# Tuning a minibinder for a bacterial YCII-related protein

The target is a bacterial YCII-related domain-containing protein, shown here as a sequence that may be a single domain.

Target sequence: MRVMVIVKATADSEAGLMPAPDLVAAMGRFNEDLAAAGLLLAGEGVQPSSKGVRIAFDGPARSLAQGPFFPSEDLLAGFWLWQVKDLDEAVAWARRCPNPMPGPSVIEIRPLYEEADFA

The site spans a loop bearing Met18 and Pro19, a helical stretch from Pro21 to Ala35, the loop residue Leu40, and the strand residues Gly43 and Glu44.

Starting 80-residue minibinder: SLREKAKELYDETVREQKENNMPYLLKQLRTYFRPAGGDEILFGDDGGVTEEELQKAYDFLQPMYEAAREVKEAREAAAQ

Predicted starting complex, target first:
Amino acid sequence: MRVMVIVKATADSEAGLMPAPDLVAAMGRFNEDLAAAGLLLAGEGVQPSSKGVRIAFDGPARSLAQGPFFPSEDLLAGFWLWQVKDLDEAVAWARRCPNPMPGPSVIEIRPLYEEADFA
Amino acid sequence: SLREKAKELYDETVREQKENNMPYLLKQLRTYFRPAGGDEILFGDDGGVTEEELQKAYDFLQPMYEAAREVKEAREAAAQ
């Protein structure tokens, strides 16, 4: 199964605070471990929501809202796409991740729809 | 000099990451140096780079080199 693994934003990441070199290196090591295990499909950092836009759909209406957006915990600062056996494997790997933020943070794991889910 | 030390550490870090197949660490390294126009602008004769910028590059390289060494050591331990 595939999962999206979401690093939730914090007030610091939304403010554009750059991570310390040691944190960047620790995350790089974790990514190498994921890749060596063969489960890493994609991974990227995401810029603060102040650089983003939302398009709201309401019937025929399309309205544009420029960031920043709130609250930070509903946003992402990064994501991965992993190929795993099951959700328990994804959780076990996520527990090994260094804290991706300088303070308290959250990783959210969401299973993707697969073709079998539409059969 | 700081420039010479930074260049040496950059070259050793790139070598370690390439020889040991660490594409994600190498991606982080490349992303850091891309805005500066690559290593040629940072370490070249007329680089136009301040001592402060060289120090930041050096401080970034140290943990990147150590991370590569730690990944290599962990892989060697797992192979035993």
């Amino acid at each position: 199964m595939r999962v999206m693994v979401i690093v939730k934003a914090t007030a610091d990441s939304e403010a554009g605070l750059m991570p310390a070199p040691d944190l960047v290196a620790a995350m790089g090591r974790f990514n190498e471990d994921l890749a060596a295990a063969g489960l890493l499909l994609a991974g990227e950092g995401v810029q603060p929501s102040s650089k983003g836009v939302r398009i709201a759909f309401d019937g025929p209406a399309r309205s544009l809202a420029q960031g920043p957006f709130f609250p930070s915990e509903d946003l992402l600062a990064g994501f991965w796409l992993w190929q795993v056996k099951d959700l328990d494997e994804a959780v076990a790997w996520a527990r090994r991740c260094p804290n991706p933020m300088p303070g308290p943070s959250v990783i959210e794991i969401r299973p993707l729809y697969e073709e079998a889910d539409f059969a | 000099s700081l420039r010479e030390k930074a260049k040496e550490l950059y070259d050793e870090t790139v070598r370690e990451q390439k020889e040991n197949n660490m594409p994600y660490l190498l991606k982080q390294l490349r992303t850091y140096f891309r805005p500066a126009g690559g290593d040629e602008i940072l370490f070249g004769d007329d680089g136009g780079v301040t001592e402060e910028e060289l120090q930041k590059a050096y401080d970034f390289l140290q943990p990147m080199y150590e991370a590569a060494r730690e990944v290599k050591e962990a892989r060697e331990a797992a192979a035993q």

All structures and outcomes here come from computer prediction, not laboratory measurement. Each candidate adds binder mutations to the working design, the best version so far. Initially that is the starting sequence, which the model cannot place confidently on the target.

## 1. M64Q and A67Y

Problem: Binder Met64 and Ala67, in helix 4, have no established contacts. What do M64Q and A67Y do?

Solution: The candidate is predicted to bind more weakly and is dropped. Its placement remains uncertain, so contacts cannot explain the loss.

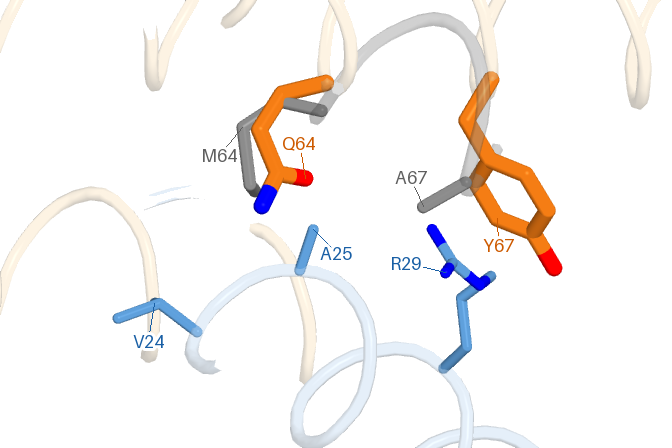
M64Q and A67Y near target Val24, Ala25 and Arg29, with old side chains gray, new ones orange and target residues blue. Here and below, any dashes link polar atoms that lie close in one sampled model; the description keeps to bonds found in a majority of the models.

## 2. P23S, A67G and R75Q

Problem: How do P23S in helix 2 and A67G and R75Q in helix 4 affect the still unplaced binder?

Solution: The modelled interaction gets weaker, and none is kept. No dependable binding mode emerges. Glycine can loosen a helix, but its role here is not isolated.

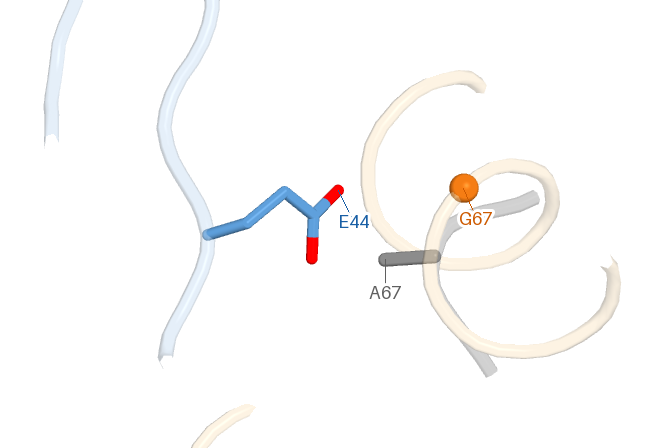
A67G near target Glu44, with the old binder laid onto the new pose.

## 3. M22Y and A67V

Problem: Binder Met22, in a loop, and Ala67 have no known partners yet. What follows from enlarging both with M22Y and A67V?

Solution: A predicted loss leaves the starting sequence as the working design. Again, there are no trustworthy contacts to interpret.

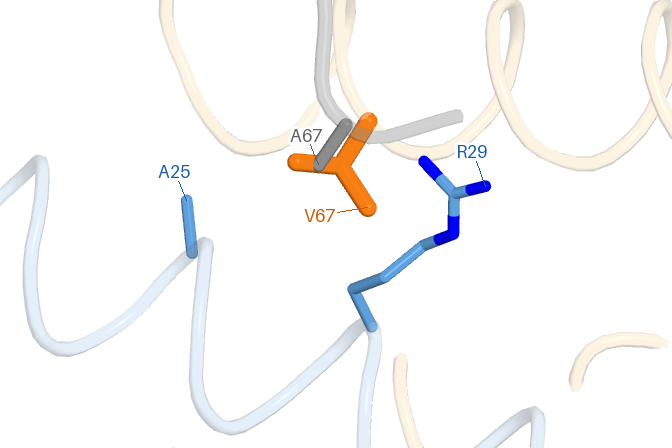
A67V near target Ala25 and Arg29.

## 4. Q28S, P63L and V71I

Problem: With the binder's position unresolved, what happens with Q28S in helix 2 and P63L and V71I in helix 4?

Solution: This candidate is predicted to bind more tightly and becomes the working design. It now docks convincingly: Leu63 rests against target Pro21 and Asp22, Ile71 meets target Arg29 and Glu32, and Ser28 grazes target Val24 and Gly28. Removing a proline may steady helix 4 while larger nonpolar side chains fill the interface, though the credit cannot be divided.

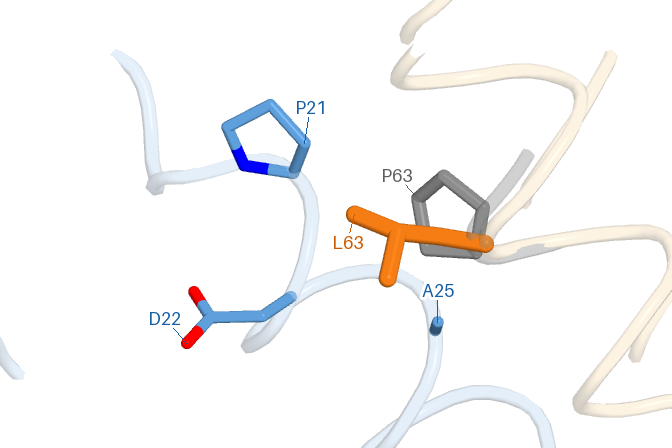
P63L near target Pro21, Asp22 and Ala25.

## 5. K27H and F60Y

Problem: Binder Lys27 hydrogen-bonds to the backbone of target Gly43 and pairs with target Glu44, while binder Phe60 lies against target Pro21 and Val24. How do K27H and F60Y fare?

Solution: The modelled interaction gets much weaker, and both are discarded. The binder can no longer be placed reliably. Histidine is shorter than lysine and mostly uncharged, and tyrosine brings a hydroxyl to a nonpolar patch; either could be responsible.

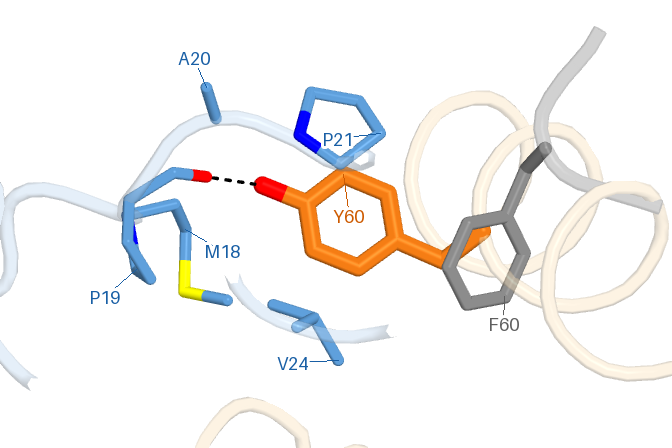
F60Y beside the target stretch from Met18 to Pro21 and Val24.

## 6. F60L and A74P

Problem: Binder Phe60 covers target Pro21 and Val24, while binder Ala74, also in helix 4, has no consistent partner. What comes of F60L and A74P?

Solution: The pair is predicted to destabilize the complex and is not retained. Docking becomes uncertain. Leucine may cover the patch less well than phenylalanine, or proline may distort the helix.

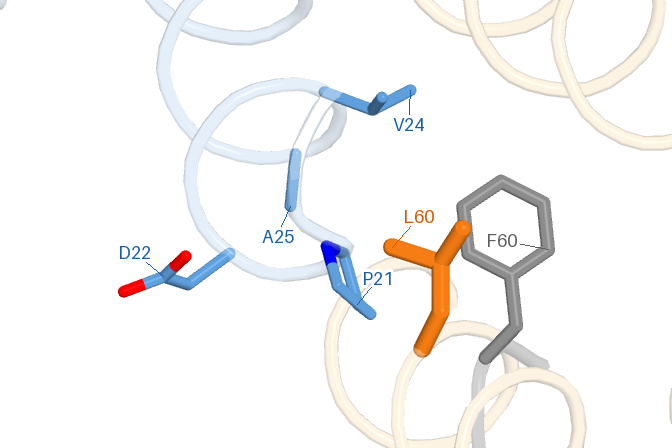
F60L near target Pro21, Asp22, Val24 and Ala25.

## 7. P23A and Y24L

Problem: In helix 2, binder Pro23 brushes target Glu32. Binder Tyr24 lies across target Asn31, Glu32, Ala35 and Leu40, with a backbone hydrogen bond to Glu32. What is the effect of P23A and Y24L?

Solution: The result is a large predicted loss, so the working design stands. No clear binding mode survives. Leucine may fit the ring's broad footprint poorly, and proline may have helped shape the helix's start.

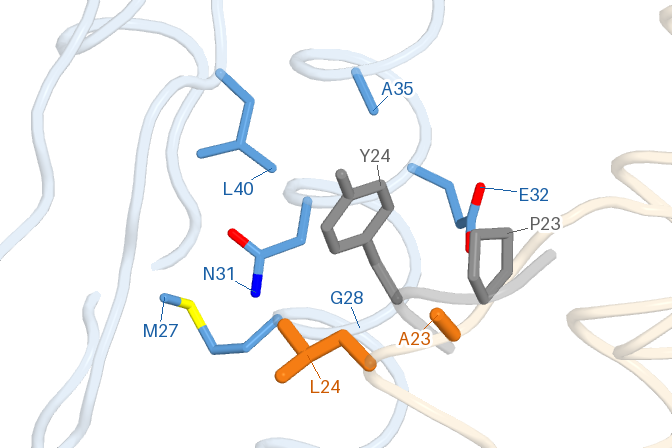
P23A and Y24L near target Asn31, Glu32, Ala35 and Leu40, with the variant laid onto the earlier design's pose.

## 8. K27R and Q62E

Problem: Binder Lys27 engages target Gly43 and Glu44, whereas binder Gln62 in helix 4 makes no lasting contact. What do K27R and Q62E change?

Solution: Predicted binding is about the same, and neither is adopted. Arg27 preserves the hydrogen bond and salt bridge, while Glu62 stays uninvolved. Either long, positive side chain seems to suit this spot.

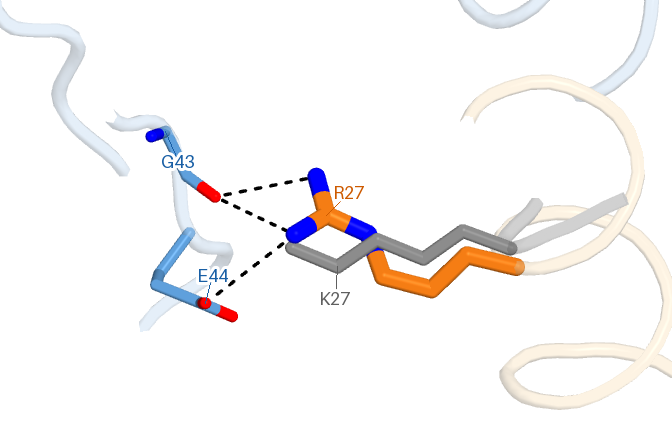
K27R near target Gly43 and Glu44.

## 9. Q17A and P35M

Problem: Neither binder Gln17 in helix 1 nor Pro35 in helix 2 steadily touches the target. How does a candidate with Q17A and P35M compare?

Solution: The modelled interaction gets stronger, and both join the working design. Met35 reaches target Met18, while Ala17 finds no partner. The added nonpolar contact is a plausible cause, although both new residues also favor helices.

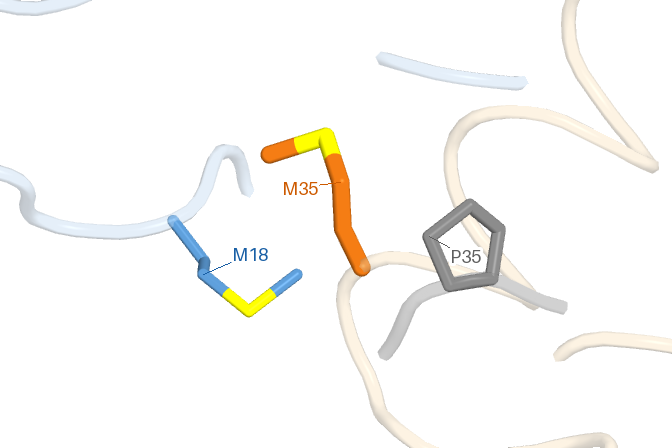
P35M near target Met18.

## 10. Y24N and L63P

Problem: Binder Tyr24 spans target Asn31, Glu32, Ala35 and Leu40, and binder Leu63 touches target Pro21 and Asp22. What happens with Y24N and the reversion L63P?

Solution: The candidate is predicted to bind more weakly and is set aside. Asn24 keeps only its packing against target Asn31 and the backbone bond to Glu32. Pro63 touches just Pro21, and binder Phe60 loses target Val24. The binder still docks without the tyrosine, but reduced coverage probably costs it.

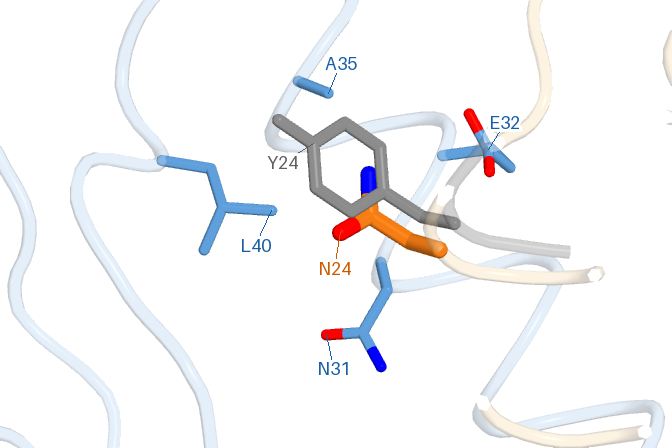
Y24N near target Asn31, Glu32, Ala35 and Leu40.

## 11. R30K and A57V

Problem: Binder Arg30 in helix 2 and Ala57 in helix 4 lack regular target partners. Do R30K and A57V matter?

Solution: They bring a predicted gain and are carried forward. Neither new residue contacts the target consistently, so the interface offers no direct explanation.

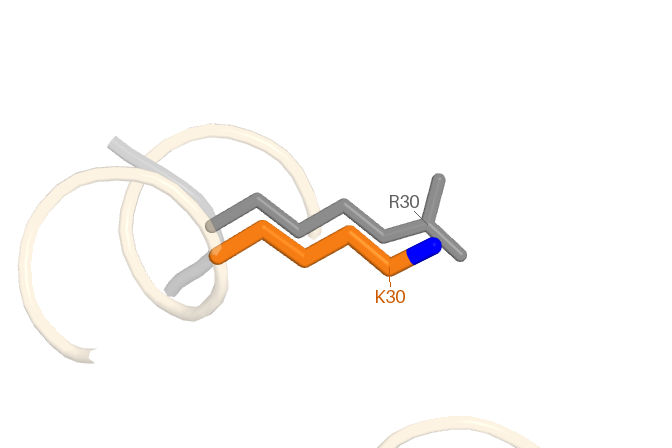
R30K, with no target residue close enough to draw.

## 12. M22K, L25Y and E70Y

Problem: Binder Met22 leans on target Glu32. Binder Leu25, in helix 2, fits against target Gly28 and Glu32, with a backbone hydrogen bond to the latter. Binder Glu70, in helix 4, forms a salt bridge with target Arg29. What do M22K, L25Y and E70Y do?

Solution: They are predicted to destabilize the complex greatly, and all are rejected. The binder's position becomes unclear. Tyrosine at 25 may be too bulky so close to the target helix, but the other mutations could contribute.

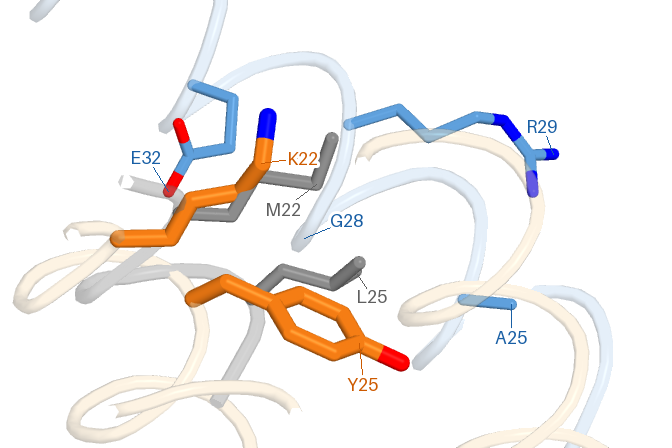
M22K and L25Y near target Ala25, Gly28, Arg29 and Glu32.

## 13. M22L and F33M

Problem: Binder Met22 touches target Glu32, while binder Phe33 in helix 2 has no steady partner. Where do M22L and F33M lead?

Solution: The modelled interaction is essentially unchanged, as is the working design. Leu22 still meets target Glu32, suggesting that a similarly sized nonpolar residue suffices. Met33 gains no contact, and binder Tyr32 loses target Pro19.

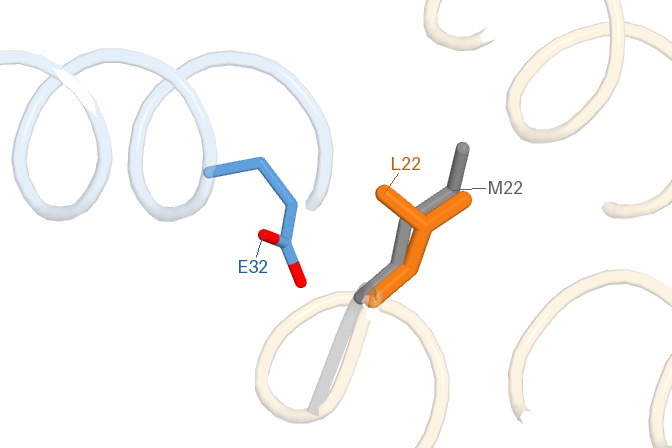
M22L near target Glu32.

## 14. M22F, Y24L and Y32K

Problem: Binder Met22 and Tyr24 both meet target Glu32, with Tyr24 also covering Asn31, Ala35 and Leu40. Binder Tyr32, in helix 2, contacts target Met18, Pro19, Pro21 and Val24. What follows from M22F, Y24L and Y32K?

Solution: The candidate is predicted to bind far more weakly and is abandoned. It has no reliable placement. Removing both rings and putting a charge by a nonpolar patch are likely costs, though no mutation can be singled out.

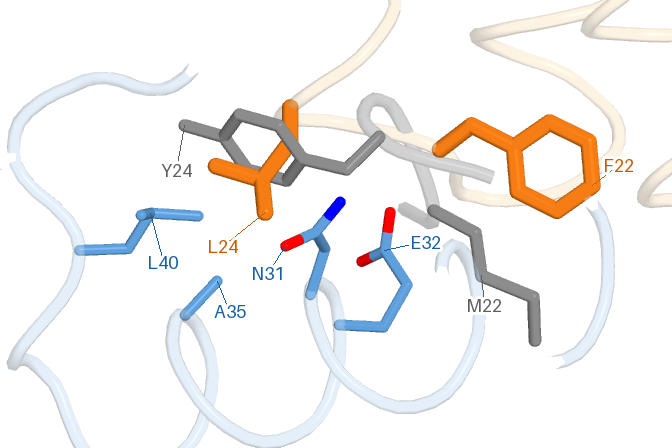
M22F and Y24L near target Asn31, Glu32, Ala35 and Leu40.

## 15. L25V and Y32I

Problem: Binder Leu25 sits against target Gly28 and Glu32, and binder Tyr32 against target Met18, Pro19, Pro21 and Val24. How do L25V and Y32I perform?

Solution: A large predicted loss rules the pair out, and the docking is no longer credible. Both replacements are nonpolar but smaller and branched near the backbone, so they may reach less far and suit helix 2 less well.

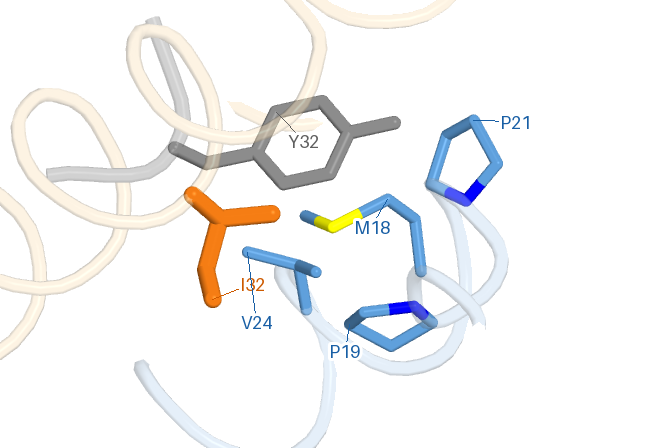
Y32I near target Met18, Pro19, Pro21 and Val24.

## 16. G38Y and E51D

Problem: Binder Gly38 in helix 3 and Glu51 in helix 4 make no persistent target contacts. What results from G38Y and E51D?

Solution: They are predicted to stabilize the complex and enter the working design. Neither gains a steady partner, and binder Tyr32 loses target Pro21, so contacts do not account for the gain.

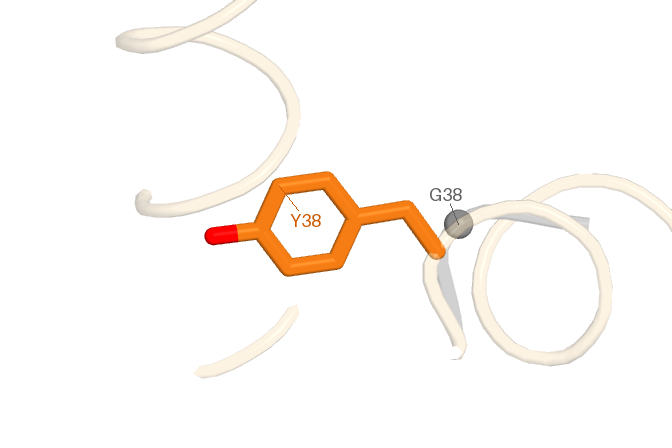
G38Y, with no target residue near enough to show.

## 17. M22L and E70K

Problem: Binder Met22 rests on target Glu32, and binder Glu70 pairs with target Arg29. What happens with M22L and the charge reversal E70K?

Solution: Predicted binding holds roughly level, and neither is kept. Leu22 retains its contact, while Lys70 lies against target Arg29 despite their like charges. Since M22L also appeared in a neutral candidate earlier, the salt bridge probably contributes little.

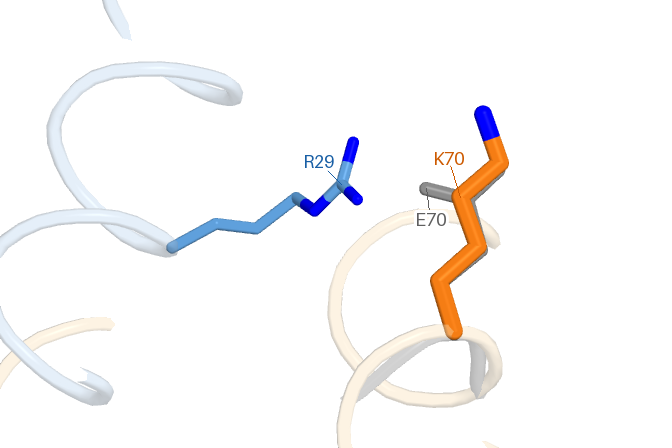
E70K near target Arg29.

## The final design

The best design is candidate 16, carrying Q17A, Q28S, R30K, P35M, G38Y, E51D, A57V, P63L and V71I. It is predicted to bind far more tightly than the start, with a confidently modelled interface.

Final sequence: SLREKAKELYDETVREAKENNMPYLLKSLKTYFRMAGYDEILFGDDGGVTDEELQKVYDFLQLMYEAAREIKEAREAAAQ

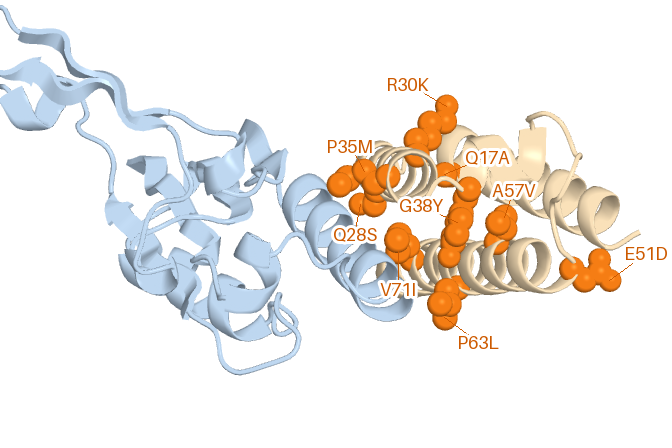
The whole final complex, with the target pale blue, the binder pale orange and side chains that differ from the start as orange spheres.

## What does this target want from a binder?

The predictions favor broad, mostly nonpolar packing from binder helices 2 and 4. Because mutations came in groups, individual preferences are inferences.

In helix 2, they favor tyrosine at 24 over target Asn31, Glu32, Ala35 and Leu40, and leucine at 25 against target Gly28 and Glu32. Position 27 suits lysine or arginine, reaching target Gly43 and Glu44. Tyrosine at 32 covers target Met18, Pro19 and Val24, with methionine at 35 adding to the Met18 contact. Loop position 22 accepts methionine or leucine.

In helix 4, they favor phenylalanine at 60 and leucine at 63 around target Pro21, and isoleucine at 71 against target Arg29 and Glu32. Binder Met64 covers target Val24 and Ala25, and binder Arg75 pairs with target Glu32, though neither was varied in a docked design. The negative charge at binder position 70 appears optional.

The predictions argue against shrinking the rings at binder positions 24, 32 and 60, tyrosine at 60, tyrosine or valine at 25, histidine at 27, and proline within helix 4. Some predicted gains come without new contacts, so positions outside the interface also deserve exploration.